Mutating an antibody Fv against a Pseudomonas DUF1652 protein

The target was a DUF1652 domain-containing protein from Pseudomonas: MTVNTYQAAEEAVKTLEKSFAPLRCVAEVWDYGERIRFRIFDGDDEPLLTVEEIVRKRFSQPAELQAVISTARARLRELGNVLDERSD

The starting Fv, with VH and VL each numbered sequentially: VH: EVQLVESGGGLVQPGGSLRLSCAASGFTLSDHYMHWVRQAPGKGLEWVASIHADAGITSYADSVKGRFTISADTSKNTAYLQMNSLRAEDTAVYYCARDDLDLDPYDALAYWGQGTLVTVSS VL: DIQMTQSPSSLSASVGDRVTITCRASQSIYKYLAWYQQKPGKAPKLLIYSATNLASGVPSRFSGSRSGTDFTLTISSLQPEDFATYYCQQSYDDPATFGQGTKVEIK

Predicted starting complex, target first:
């Protein structure tokens, strides 16, 4: 019934949490697997960027998730942060 | 400051072709979804096409699939709409627009250009 | 495709009036609705996103609300610069679709 509702969301969380090195990213699933939120921190654990809500259409397809990551990385660079090259 | 400037509109005969440009400044175009939205004279708004150049995503309204191609040139920070096999019903002002990651959902179109007019007429 | 039905198609109002415009979705779109203002010869301007949130720089006389699939834009005290056409847009499902617009005219 709902066993696989979270699979795409959990895979997306794993991808998000490794996509902003060297900055720390924390991501979580909510709304029964239909939404993700994530936050990126500096070295002093101060939030730099918070994305409150990504809906299923944005995280269930790999290319859509890469678009979210690309935009978030651009915002972090605009805030003056240096990011490692993406491994994906 | 984010700015979008469309160009390339004009008068064209049915069956003809035209390429629209959307020059972006104040941000890196390839890191964002870019959209074309059109408005026929005296009518409402219609989404036409979208691109995320870094992710390699394009999408099109059914009314334009197979005739229009959206693309981007990152070296010029510019998006394009190649319009082929034009029809009278394609007559409209064409806007380019960008969403904003801070908005929820981020598909809301926070930034718009001034528009460029395409007239398809014999 | 999700149909967005706006009402009324047009209305006449005076400066200082309270104006209400509605938009109904043909199916659930949750909160994923935006409102735009468009003046003649100009591009649309985002007013409200996620049904209720004011976009940056938008005066507080504008507000949005949601009840199920019914969405409302309210202007609490109409100003001369508010005479325009207003559009709703759903962004829940592709393709994103707009309502047909509501023209607000001076009485």
């Amino acid at each position: 019934m709902t066993v696989n509702t979270y699979q795409a969301a959990e895979e997306a969380v794993k991808t998000l949490e490794k996509s902003f090195a060297p900055l720390r990213c924390v991501a979580e699933v909510w709304d029964y697997g239909e939404r993700i939120r994530f936050r990126i921190f500096d070295g002093d654990d101060e939030p730099l960027l918070t994305v409150e809500e990504i809906v299923r259409k944005r995280f269930s397809q790999p290319a859509e998730l890469q678009a979210v990551i690309s935009t978030a990385r651009a915002r972090l660079r605009e805030l003056g942060n240096v990011l490692d090259e993406r491994s994906d | 400051e984010v700015q979008l400037v469309e160009s390339g509109g004009g008068l064209v005969q049915p069956g003809g072709s035209l390429r629209l440009s959307c020059a972006a400044s104040g941000f890196t175009l390839s890191d964002h979804y870019m959209h074309w939205v059109r408005q026929a004279p005296g009518k409402g708004l219609e989404w036409v096409a979208s691109i995320h150049a870094d992710a390699g995503i394009t999408s099109y309204a059914d009314s334009v699939k197979g005739r229009f191609t959206i693309s981007a040139d990152t070296s010029k920070n510019t998006a394009y709409l190649q319009m082929n096999s034009l029809r009278a019903e394609d007559t409209a002002v064409y806007y380019c627009a960008r969403d904003d990651l801070d908005l929820d959902p981020y598909d809301a179109l926070a930034y718009w250009g001034q528009g460029t007019l395409v007239t398809v007429s014999s | 495709d999700i149909q967005m039905t706006q009402s009324p198609s047009s209305l006449s109002a005076s400066v200082g009036d309270r104006v209400t415009i509605t938009c109904r979705a043909s199916q659930s779109i949750y909160k994923y609705l935006a409102w735009y203002q468009q003046k003649p010869g100009k591009a649309p301007k985002l007013l409200i996103y996620s049904a209720t949130n004011l976009a940056s720089g938008v005066p507080s006389r504008f507000s949005g609300s949601r009840s199920g699939t019914d969405f409302t834009l309210t202007i609490s005290s109409l100003q001369p610069e508010d005479f325009a056409t207003y559009y709703c847009q759903q962004s829940y499902d592709d393709p994103a679709t707009f309502g047909q617009g509501t023209k607000v005219e001076i009485k």

Every structure and effect described here comes from computer prediction, not from measurement.

The first design changed L to V at position 101 of VH, in CDR-H3, where the leucine lay against target V51, T71 and A72. This binder was predicted to hold the target less well than the parent sequence. The valine touched only target R75, so it was probably too short to cover that largely nonpolar patch.

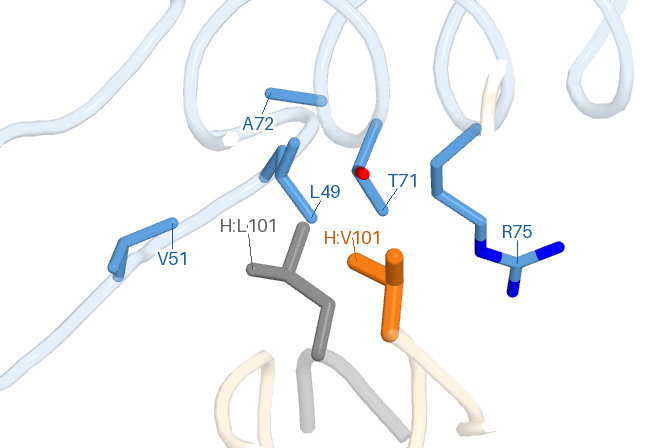
L to V at VH position 101 near target V51, T71, A72 and R75, with the old side chain gray, the new one orange and the target blue. Each close-up shows one of several predicted models, with close polar atoms joined by dashes; some don't hold up in repeat predictions, and the text doesn't count them.

The next design paired D to M at position 100 of VH with Y to H at position 92 of VL. The aspartate had no stable target contact, and the tyrosine grazed target K57. Per the model, the pair lowered affinity sharply. Neither position gained a contact, while VH L101 lost target V51 and A72. CDR-H3 may have rearranged, but neither mutation can be blamed individually.

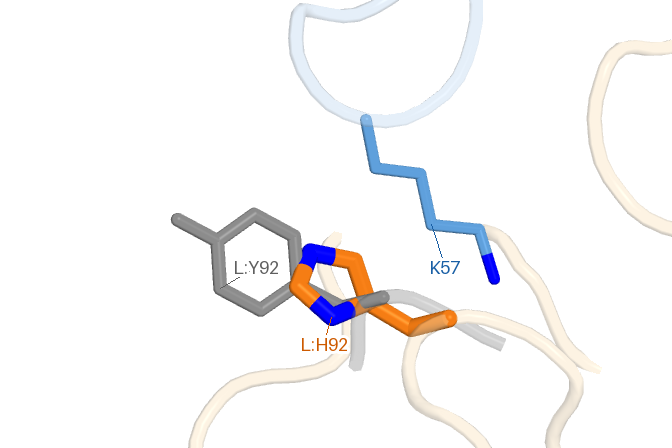
Y to H at VL position 92, with target K57.

In CDR-L3 came A to Y at position 96 of VL, where the alanine made no consistent contact with the target. The computed result was a gain in affinity, and this design became the parent sequence. The tyrosine hydrogen-bonded to target K57, while the backbone of VL S91 lost its bond to that lysine. The longer side chain plausibly helped by reaching across a gap that alanine could not span.

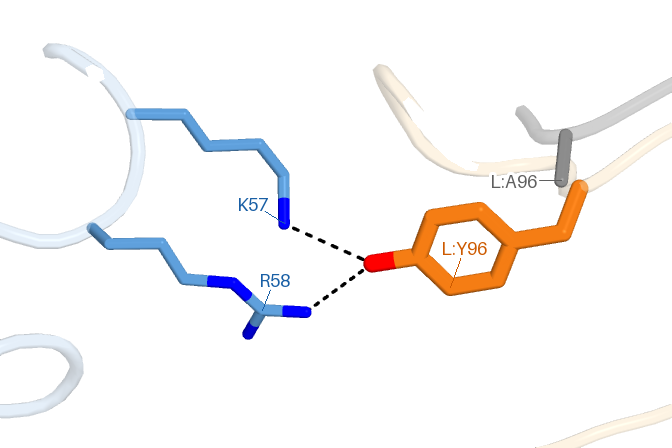
A to Y at VL position 96, with target K57 and R58.

Another design changed D to K at position 104 of VH, where the aspartate brushed target E52 and E53. Its predicted affinity sank below that of the parent sequence. The lysine leaned on E52 without forming a salt bridge, and VL D93 gained one with target K57. These contacts did not explain the loss.

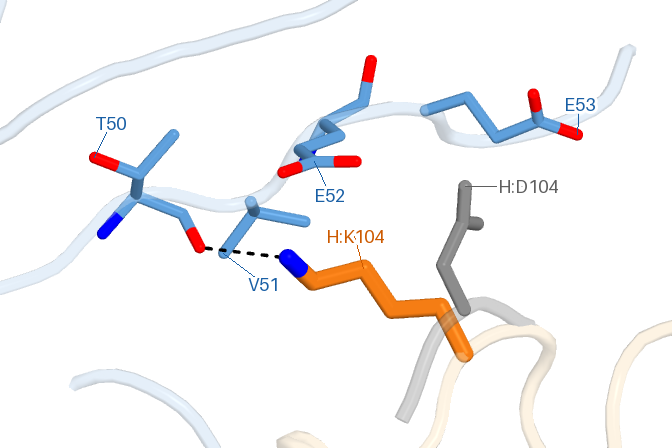
D to K at VH position 104, with target E52 and E53.

Next was Y to W at position 32 of VL, in CDR-L1. The tyrosine hydrogen-bonded to target R35 and E53 and rested against E53 and V55. The tryptophan version was expected to bind more weakly than the parent sequence. It kept only the packing with E53, which suggests that a bulkier ring without the hydroxyl fitted this charged spot poorly.

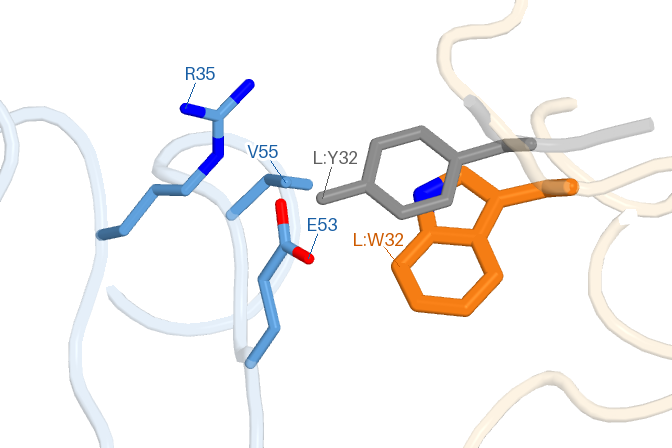
Y to W at VL position 32, with target R35, E53 and V55.

Y to E at position 96 of VL then replaced the tyrosine that bonded to target K57. According to the model, this probably reduced affinity. Although its charge complemented the lysine, the glutamate made no lasting target contact. Like alanine, it may have lacked the reach and bulk that tyrosine supplied.

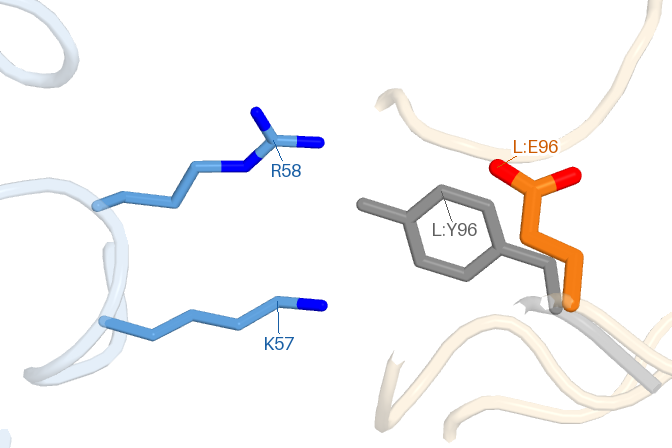
Y to E at VL position 96, with target K57 and R58.

One design combined Y to T at position 33 of VH with D to F at position 93 of VL. The tyrosine hydrogen-bonded to target R58 and E64 and lay against R58 and A67, while the aspartate touched target K57. The prediction was a large loss in affinity. The phenylalanine still touched K57, but the threonine lost hold of the target altogether. The missing ring was a plausible cause, though the mutations were not tested separately.

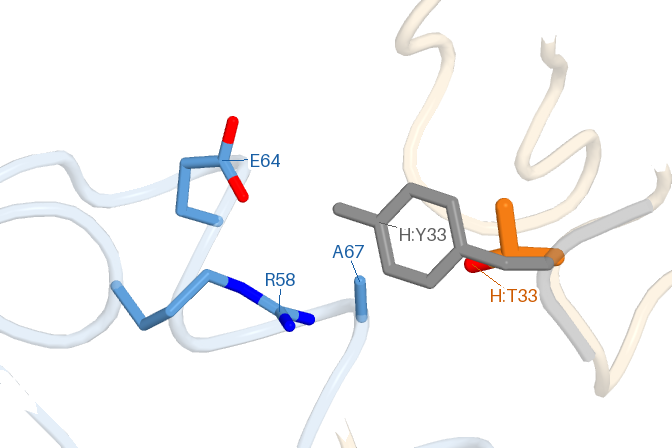
Y to T at VH position 33, with target R58, E64 and A67.

Y to D at position 30 of VL altered a residue that only skimmed target R35. Modelled affinity stayed about level, and the parent sequence was kept. The aspartate formed a salt bridge with R35 but also sat near the negative charge of target E53, and VL Y96 lost its bond to target K57. These effects may have cancelled out.

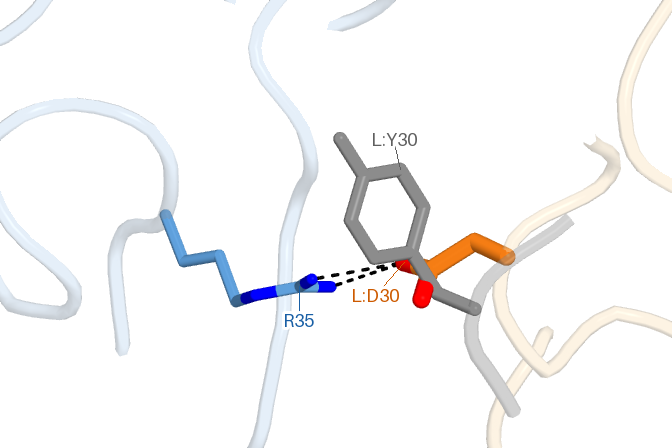
Y to D at VL position 30, with target R35.

In CDR-H2, a design changed H to F at position 52 of VH. The histidine rested on target A67 and hydrogen-bonded to its backbone and to target T71. This binder was predicted to stick less well than the parent sequence. The phenylalanine touched A67 and target S70 but could not make those bonds, and VH D31 lost its bond to S70. A smaller, polar ring seemed better suited to this helix face.

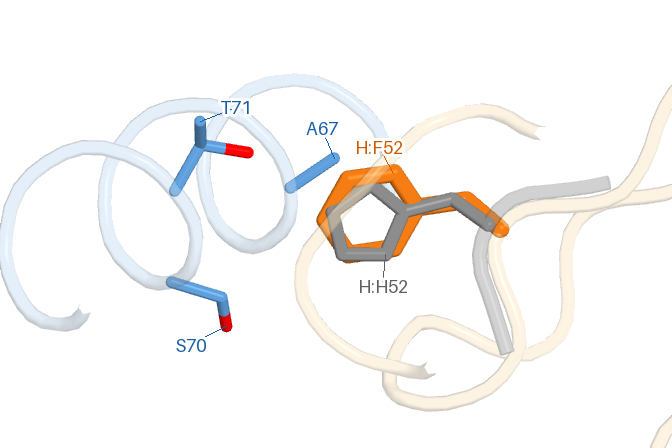
H to F at VH position 52, with target A67, S70 and T71.

Two VH mutations then came together: Y to F at position 33 and D to L at position 102. The tyrosine had been bonding to target R58 and E64, and the aspartate formed a salt bridge with target R75. Per the model, the pair boosted affinity, and both mutations entered the parent sequence.

The phenylalanine gave up the hydrogen bonds but stayed against target R58 and A67. The leucine settled among target L49, V51, T71, A72 and R75, while VH L101 moved toward target R58 and V68. Covering this greasy patch between strand and helix may have been worth more than the salt bridge, although neither mutation was tried alone.

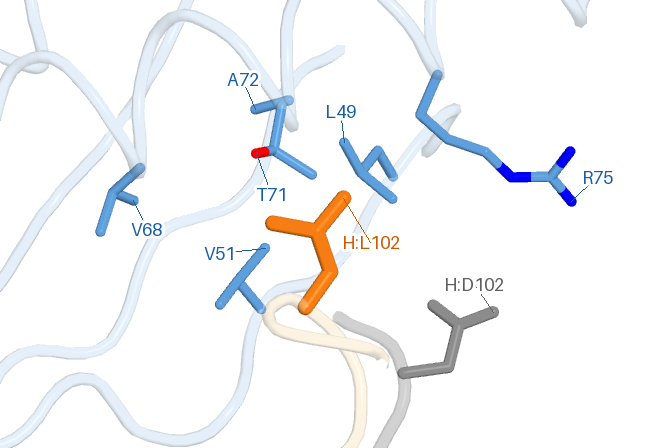
D to L at VH position 102, with target L49, V51, T71, A72 and R75 and the old binder overlaid on the new pose.

The following design combined F to Y at position 33 and A to Y at position 55, both in VH. The phenylalanine lay against target R58 and A67, and the alanine against target Q66 and A67. The computed outcome was a steep drop in affinity. VH Y33 regained its hydrogen bonds and VH Y55 extended to target S70, but the binder shifted and VH D54 lost its hold on target S70 and R86. Since earlier designs had accommodated Y33, crowding at position 55 was the likelier, though unproven, cause.

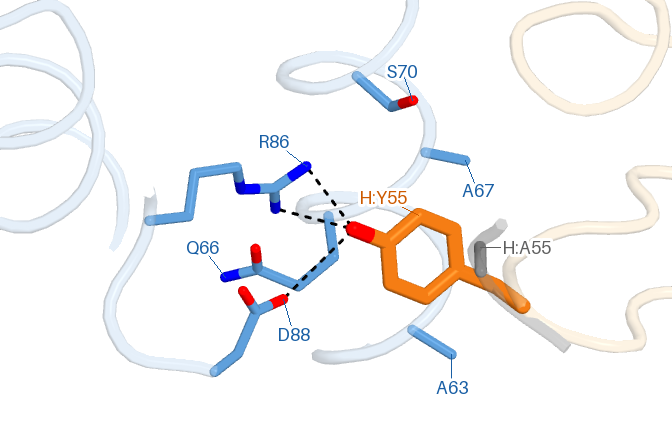
A to Y at VH position 55, with target Q66, A67, S70 and R86.

D to G at position 107 of VH acted on a CDR-H3 aspartate that formed salt bridges with target K57 and R58. Predicted affinity rose, and this design became the parent sequence. The glycine hardly reached R58, while VL Y32 gained contact with K57. The contacts offered no clear explanation, though glycine may have given the loop more freedom or spared the cost of burying a charge.

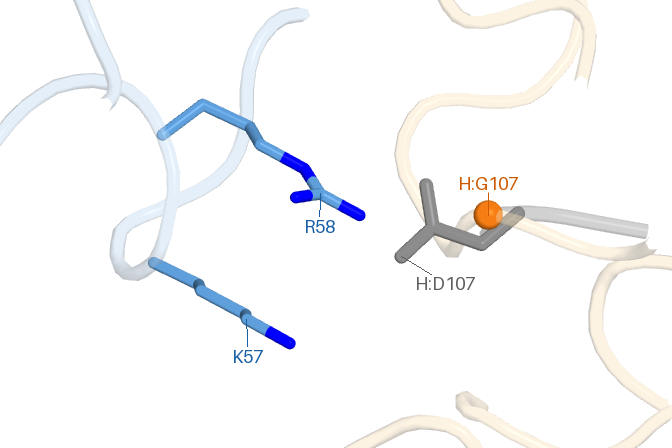
D to G at VH position 107, with target K57 and R58.

Next came S to T at position 30 of VH, where the serine made glancing contact with target S70. This binder was expected to hold the target about as well as the parent sequence, and it was not carried forward. The threonine remained just as peripheral, so its extra methyl group probably had little to touch.

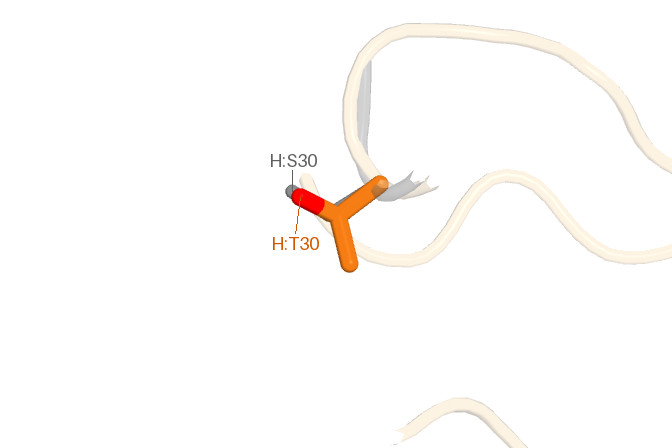
S to T at VH position 30, with no target residue close enough to draw.

Y to H at position 106 of VH replaced a tyrosine that by then hydrogen-bonded to target R35 and E53 and lay against V55. The model indicated little change in affinity, so the parent sequence stayed. The histidine touched target V55 and K57, while VL Y32 took over the bonds to R35 and E53 and VL K31 formed a salt bridge with E53. These neighbors apparently compensated.

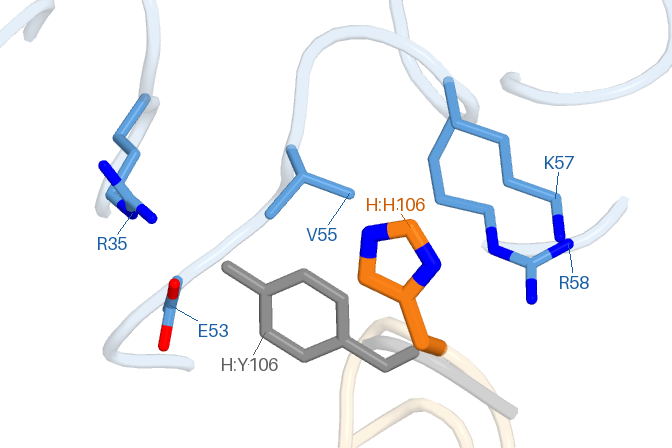
Y to H at VH position 106, with target R35, E53, V55 and K57.

G to N at position 26 of VH changed a residue at the fringe of target E78. Predicted affinity was essentially unchanged, and the mutation was not kept. The asparagine found no stable partner on the target, probably because it lay too far from the interface.

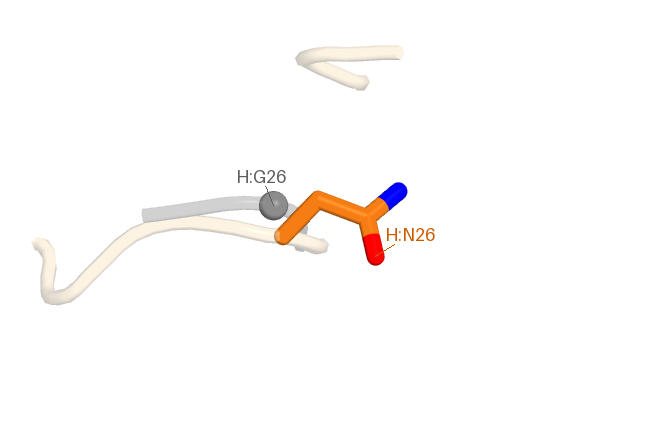
G to N at VH position 26, with no target residue near enough to show.

The best design overall carried A to Y at position 96 of VL and, in VH, Y to F at position 33, D to L at position 102 and D to G at position 107. It was predicted to bind far better than the starting Fv, with a confidently modelled interface.

Its sequence: VH: EVQLVESGGGLVQPGGSLRLSCAASGFTLSDHFMHWVRQAPGKGLEWVASIHADAGITSYADSVKGRFTISADTSKNTAYLQMNSLRAEDTAVYYCARDDLLLDPYGALAYWGQGTLVTVSS VL: DIQMTQSPSSLSASVGDRVTITCRASQSIYKYLAWYQQKPGKAPKLLIYSATNLASGVPSRFSGSRSGTDFTLTISSLQPEDFATYYCQQSYDDPYTFGQGTKVEIK

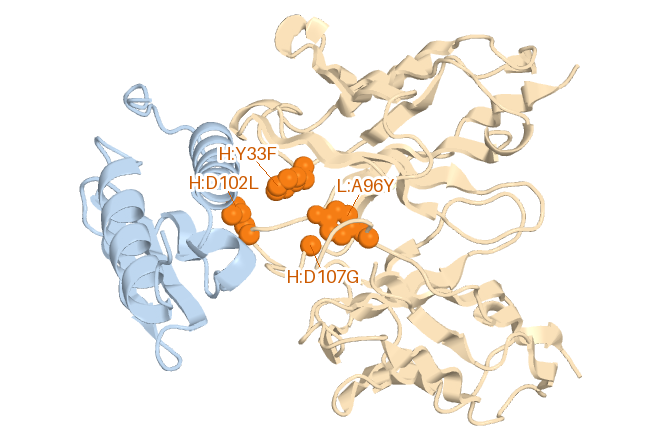
The whole final complex, with the target pale blue, the binder pale orange and side chains that differ from the start as orange spheres.

For this target, the predictions favored leucine over the patch formed by target V51, T71 and A72, supplied first by VH position 101 and later by 102. Along the target helix bearing A67 and S70, they favored an aromatic ring at VH 33, histidine at VH 52 and probably a small residue at VH 55. VH D31 and D54 bonded to target S70 and paired with target R77 and R86, respectively, though neither was mutated.

Around target K57 and R58, the predictions preferred glycine at VH 107 and tyrosine at VL 96, even though that tyrosine's hydrogen bond did not persist in the best design. Target R35 and E53 suited a tyrosine hydroxyl, from either VL 32 or VH 106. The modelled results argued against shortening VH L101, enlarging VL Y32 or removing the polarity of VH H52. They also argued against choosing residues by opposite charge alone, since none of the charges introduced improved predicted binding, and both improvements in CDR-H3 involved giving up salt bridges.